# A nanobody against a DUF4352 domain

Our starting design is a 118-residue nanobody, modelled with all three CDRs against a DUF4352 domain-containing protein from Lentzea. Every structure and binding effect here comes from computation, not from experiment.

The target sequence: MGYSAEVTLNSVTTATKGGPPIDIKPESGTFVILEITYVGKKGKYPVNPMYWHLITPDGKDIDQIKGNAMLASPADDLEAGDVEAGKTLKGRVALDAKLDPGTKIVVTDVLDKPIGEWVL

The starting nanobody: EVQLQASGGGLVQPGGSLRLSCAASGILTGLIEMSWYRQAPGKQREVVATILSDGRTAYQDSVEGRFTISRDMAKNTVYLQMNSLKPEDTAVYFCNAFIKRVLYELYWGQGTQVTVSS

Predicted complex (target, then binder):
Amino acid sequence: MGYSAEVTLNSVTTATKGGPPIDIKPESGTFVILEITYVGKKGKYPVNPMYWHLITPDGKDIDQIKGNAMLASPADDLEAGDVEAGKTLKGRVALDAKLDPGTKIVVTDVLDKPIGEWVL
Amino acid sequence: EVQLQASGGGLVQPGGSLRLSCAASGILTGLIEMSWYRQAPGKQREVVATILSDGRTAYQDSVEGRFTISRDMAKNTVYLQMNSLKPEDTAVYFCNAFIKRVLYELYWGQGTQVTVSS
Repeated sequence: MGYSAEVTLNSVTTATKGGPPIDIKPESGTFVILEITYVGKKGKYPVNPMYWHLITPDGKDIDQIKGNAMLASPADDLEAGDVEAGKTLKGRVALDAKLDPGTKIVVTDVLDKPIGEWVL
Repeated sequence: EVQLQASGGGLVQPGGSLRLSCAASGILTGLIEMSWYRQAPGKQREVVATILSDGRTAYQDSVEGRFTISRDMAKNTVYLQMNSLKPEDTAVYFCNAFIKRVLYELYWGQGTQVTVSS
């Protein structure tokens, strides 16, 4: 492909409510907050918070459309767009899910192909 | 609200061609991407091709070189030109649209059947 980037999951934290002004509560009881870094290497690399998935230990796939995740309003939330070569993009993704042992975080490309995987 | 109408499926022989259409009604401001998926009986739905709002395209390896995704901005329609069809391309084909407005929105069209058989 005409683009590439390095993707890092810097940290995973939890919250029991979203940020202001709504302070929305997660439907699952927990927001899982992903801290993410993209470093652009070639071309314009597509970035989308919907490429980030939480896979529960029993195999459920949770993305930002589920629950109240899109209303969680984390600081510096990741927005859809691109990271260009030589640029760094940092952001957060909130997912409405419980964080249990054996949970995986998966990021995909535009074809829903896994390009990164972290077992928590 | 956006509605997607997929059409153009049918029965063709191996080596034949079909062109699928996904007509969108409604406002597409904030469009991020549109994709074609397919689902064969007993299999999981898989992405076939994606077109980003700026025209960049990507294809699943099994269809690259045979299928072409394109978009007619004036008609709000996304196409999948399917050439050199094989029996393994037999599936129900679906389109979707991913849009950022205030929130992210995901819309699916109903499927259209493609059958490749002698």

Numbering runs sequentially along each chain, with no antibody scheme. In the binder's CDR1, I32 rests on target A80 and E33 hydrogen-bonds to target Y51. In CDR2, T50 hydrogen-bonds to the backbone of target V110, L52 lies against target P46, and D54 and R56 form salt bridges with target K44 and D82, respectively. Binder V47 and A58 meet target L111. CDR3 spreads F98, L103, Y104 and L106 over the target's N48, P49, M50, I65, M70, L71 and A80.

Each round mutates the parent sequence, meaning the best design so far, and is compared with it.

## CDR3 and its surroundings

We begin with F98Y, and predicted binding is stronger. The ring still lies on target N48 and M50, while the added hydroxyl brings hydrogen bonds to target N48 and Q64. Binder E33 also settles against target Y51. Tyrosine seems to suit a spot where a greasy methionine sits beside polar amides, and it joins the parent sequence.

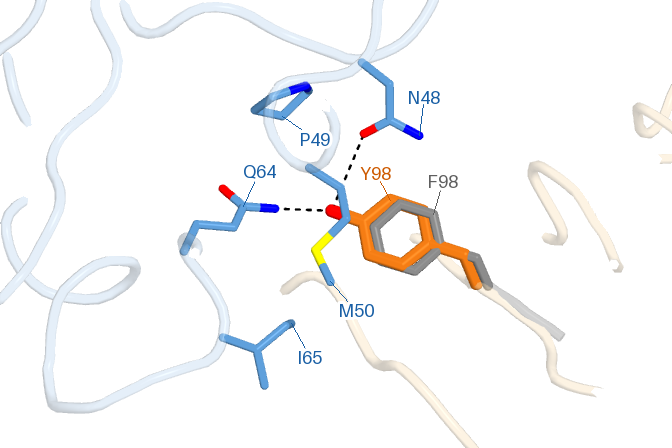
F98Y near target N48, M50 and Q64, with the old side chain gray, the new one orange and target residues blue. Throughout, dashed lines are the polar contacts of just the one model drawn; only those that persist from model to model count as bonds in the text.

Round two, Y104W+L106I, ranks worse. Tryptophan keeps the tyrosine's packing on target P49, M70 and A80 and reaches N48 and M50, but loses the hydrogen bond to the A80 backbone. Isoleucine holds target I65 and lets go of M50, and binder E33 stops packing on Y51. Either mutation could be responsible, and neither is kept.

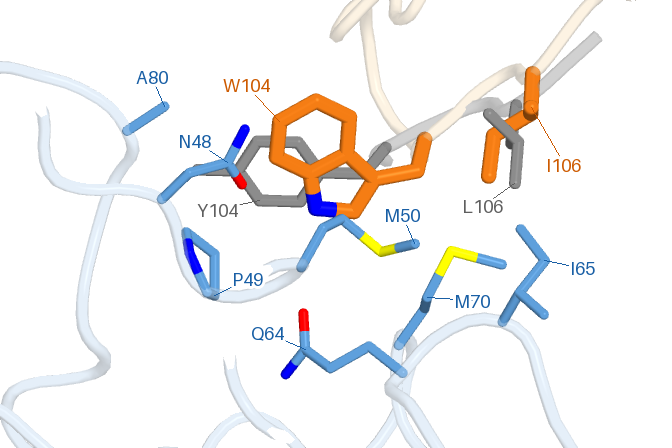
Y104W+L106I among target N48, P49, M50, I65, M70 and A80.

With I32M+Y104S, computed binding goes down sharply. The model cannot place this binder reliably, so we have no new contacts to read. Both original residues touch target A80, and disturbing them together may leave that spot unsupported.

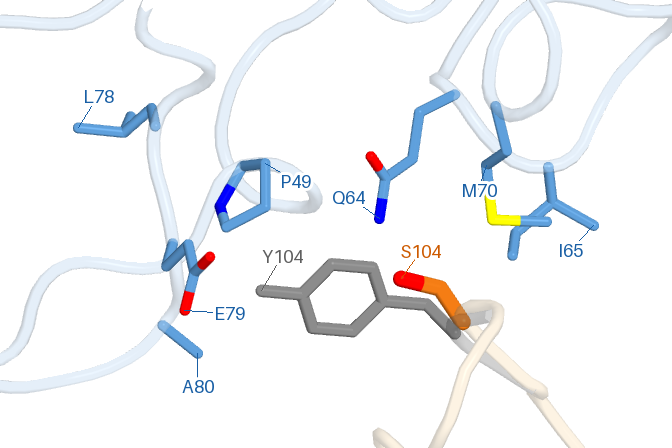
Y104S near target P49, M70 and A80, with the variant laid onto the earlier design's pose.

Next comes L31F+L106I, a poorer predicted binder. Position 31, in CDR1, makes no lasting contact with either side chain. I106 trades target M50 for M70, and binder L103 loses M70. Both designs with I106 give up its M50 contact, which hints that leucine's shape fits better, though the mutation never appears alone.

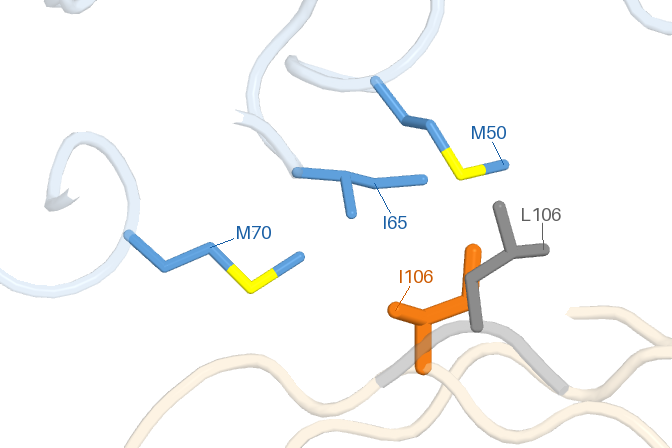
L106I beside target M50, I65 and M70.

For Y59H+Y104W, predicted binding is weaker. Position 59, in CDR2, only grazes target L111 before and after. W104 covers target P49, M70 and A80 but again lacks the backbone hydrogen bond, a plausible cost.

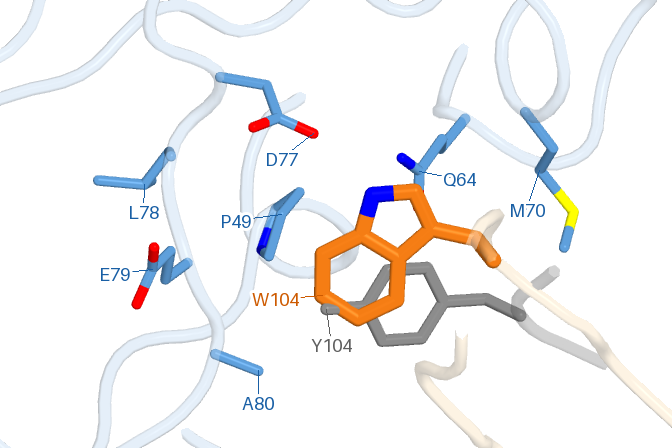
Y104W near target P49, M70 and A80.

Round six tries Y59H+Y104D, and computed binding goes up. H59 still just brushes target L111, while aspartate gives up the tyrosine's hydrogen bond and nearly all its packing. Binder L103 leaves target M70 and L71, but L106 gains M70 and K100 now leans on target E79.

Since the previous round shares H59, we can say that aspartate outranks tryptophan here. The contacts do not clearly explain why, though a smaller residue may let CDR3 resettle. Both mutations enter the parent sequence.

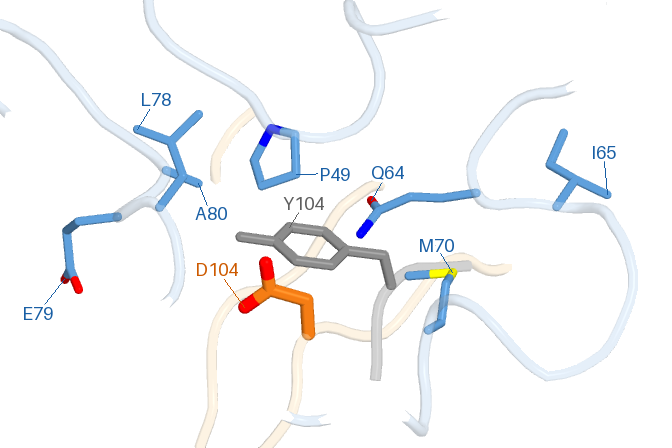
Y104D near target P49, M70, E79 and A80.

## Where CDR1 meets the target

E33G+T50I ranks far worse, and no dependable pose emerges. Glycine removes the side chain that hydrogen-bonds to target Y51, and isoleucine removes the hydroxyl that bonds to the V110 backbone. We cannot divide the loss between them.

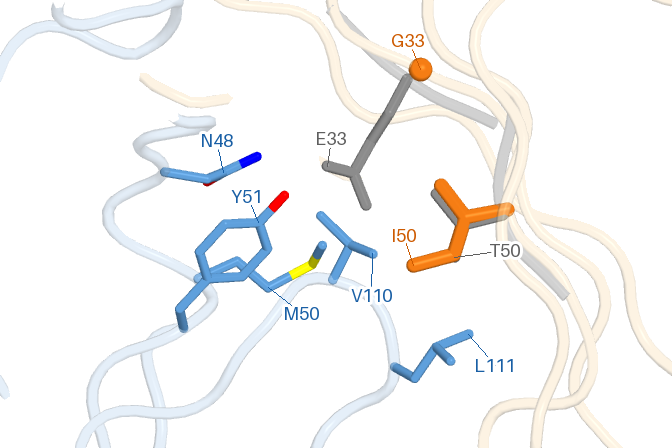
E33G+T50I near target Y51, V110 and L111, with the variant laid onto the earlier design's pose.

Then I32L+Y98L gives a much poorer predicted binder, also of uncertain placement. In the parent sequence, I32 rests on target A80, while Y98 lies over N48, M50 and M70 and hydrogen-bonds to Q64. Leucine at 98 has neither ring nor hydroxyl, but this pair cannot tell us which mutation matters.

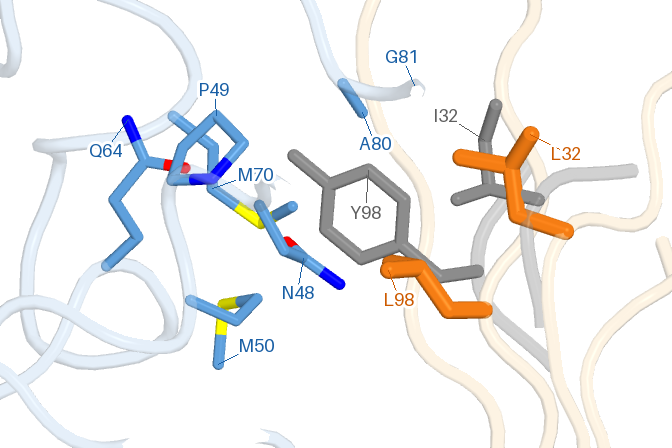
I32L+Y98L near target N48, M50, Q64, M70 and A80.

## The target's acidic loop

In round nine, T50V+K100R makes a better predicted binder. Valine, close to threonine in shape, keeps the packing on target V110 without the hydrogen bond. At 100, lysine's salt bridge with target E79 gives way to an arginine bridge with D77, and the longer side chain lies along E79 and A80. Binder D104 now sits near D77 as well, a potential repulsion that the arginine may soften. The credit belongs to the pair, and both are carried forward.

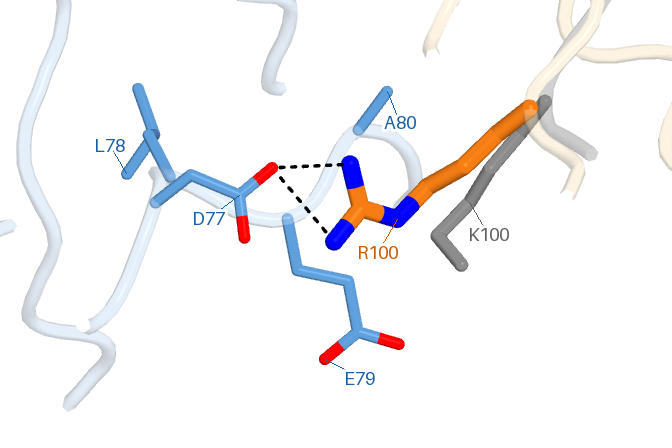
K100R beside target D77, L78, E79 and A80.

With R100L alone, predicted binding is much weaker. Leucine still touches target E79, but the D77 salt bridge and A80 contact vanish. Even the end of the like-charge approach between binder D104 and target D77 does not compensate. Taking lysine, arginine and leucine together, we infer that this acidic loop wants a long, positive side chain.

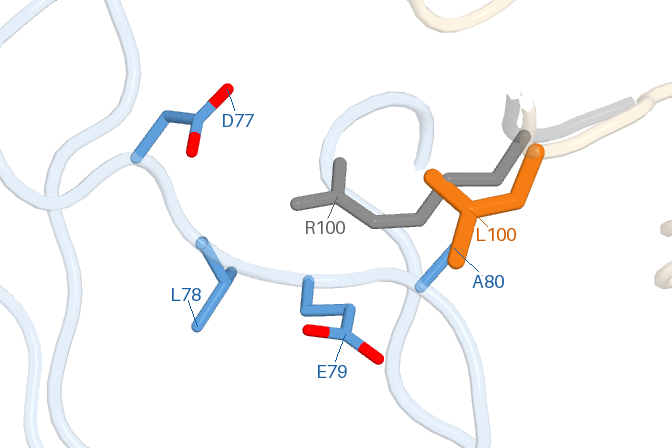
R100L beside target D77, L78, E79 and A80.

## Around binder positions 98 and 50

Now take Y98L by itself: it ranks far worse, with no trustworthy placement. In the current parent sequence, Y98 hydrogen-bonds to target N48 and Q64 and lies against N48, M50, M70 and A80. Hydrophobicity alone appears insufficient here, and this mutation could by itself account for round eight.

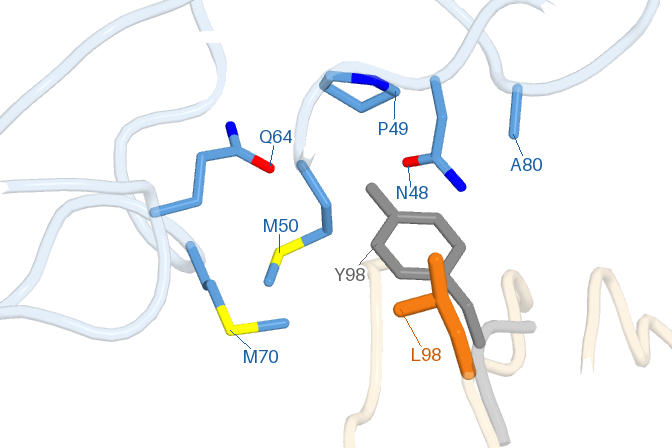
Y98L among target N48, M50, Q64, M70 and A80.

Under L31F+V50T, computed binding goes down a long way. Threonine recovers its hydrogen bond to the target V110 backbone, F31 again finds no steady partner, and binder R100 slips off target A80. These small shifts hardly explain so large a drop. Burying a polar group beside V110 may be costly, or F31 may disturb CDR1.

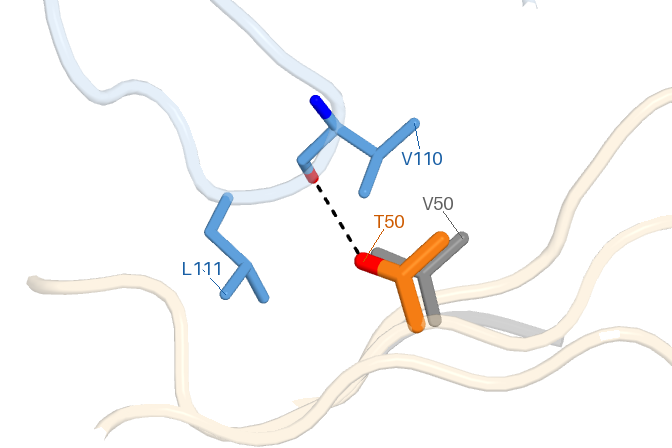
V50T beside target V110 and L111.

Y98L+E105S is a far poorer predicted binder, and its pose is unresolved. E105, in CDR3, only skims target M70 in the parent sequence. Losing Y98 is already enough for such a result, so we learn only that serine offers no rescue.

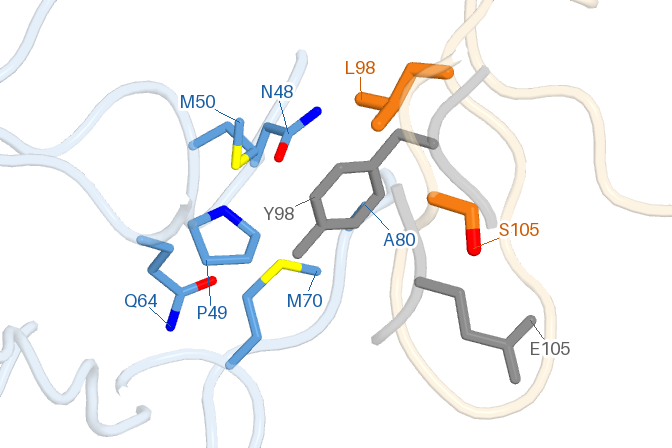
Y98L+E105S near target N48, M50, Q64 and M70.

Predicted binding is also far weaker for E33P+V50L, which the model cannot dock with confidence. Proline cannot make glutamate's hydrogen bond to target Y51 and restricts the backbone, while leucine may crowd target V110. As in round seven, the two positions change together, so the cause stays open.

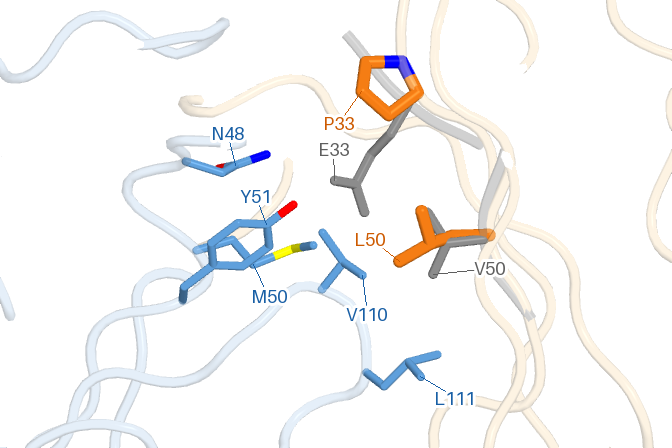
E33P+V50L near target Y51, V110 and L111, with the variant laid onto the earlier design's pose.

Round fifteen, Y98L+D104W, ranks worse. L98 holds only target M50, while W104 spreads over N48, P49, M50, I65 and M70 and hydrogen-bonds to Q64. Binder L103 regains target M70, but I32 loses A80, and R100 loses D77 and E79. The drop is smaller than with Y98L alone, which suggests that tryptophan partly fills the tyrosine's place, at the expense of the acidic loop.

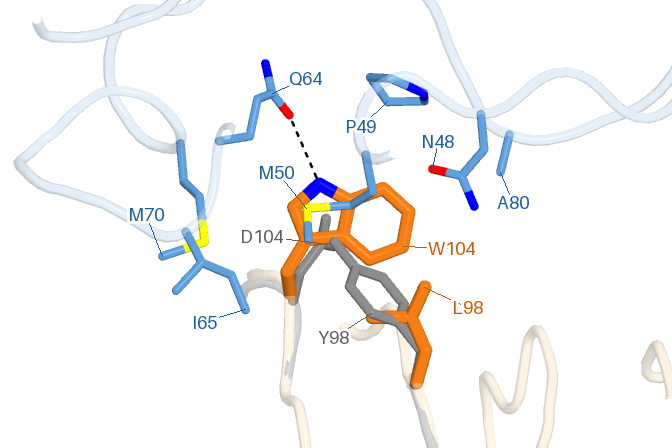
Y98L+D104W near target N48, M50, Q64, I65 and M70, with the old binder laid onto the new pose.

With R56I+Y98Q, computed binding goes down steeply and no credible pose is found. Isoleucine cannot reproduce arginine's salt bridge with target D82, or any side-chain hydrogen bond to the K44 backbone. Glutamine can hydrogen-bond but has no ring to lay on the target's methionines. Either loss might matter.

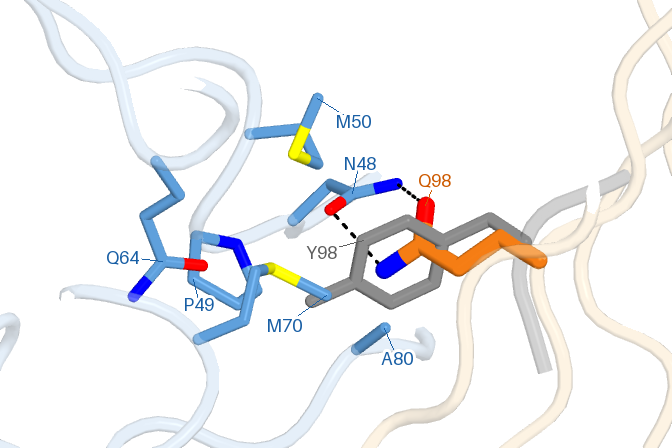
Y98Q among target N48, M50, Q64, M70 and A80.

## The whole interface

The best design overall comes from round nine and carries T50V+Y59H+F98Y+K100R+Y104D. It ranks far better than the start, and its predicted interface is confident. The model also shows a salt bridge between framework D61 and target K113.

Its sequence: EVQLQASGGGLVQPGGSLRLSCAASGILTGLIEMSWYRQAPGKQREVVAVILSDGRTAHQDSVEGRFTISRDMAKNTVYLQMNSLKPEDTAVYFCNAYIRRVLDELYWGQGTQVTVSS

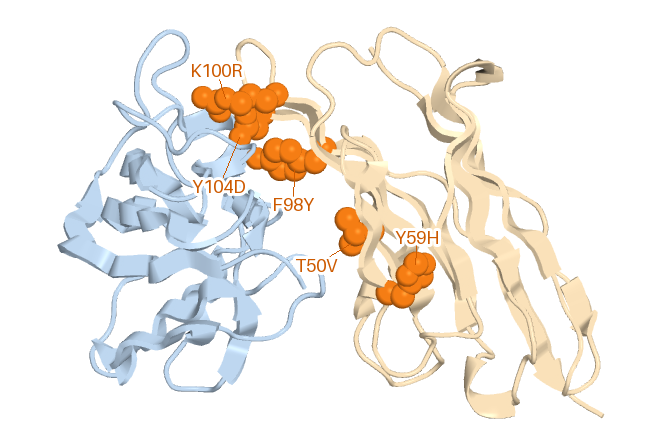
The final complex, with the target pale blue, the binder pale orange and side chains that differ from the start as orange spheres.

So what does this target want? The predictions most clearly favor tyrosine at binder position 98, with a ring for target M50 and M70 and a hydroxyl for N48 and Q64. They also favor a long, positive side chain at 100, facing target D77 and E79. Leucine at either position is predicted to cost heavily.

With less certainty, because these mutations come in pairs, they favor compact valine at 50 against target V110, leucine at 106 on the target's M50, I65 and M70, and aspartate over tryptophan at 104 while Y98 is present. They lean toward keeping I32 on target A80, E33 on target Y51 and R56 at target K44 and D82, and toward avoiding phenylalanine at 31. Extra packing or a restored hydrogen bond is not enough by itself: the best-ranked design pairs an aromatic anchor with complementary charge nearby.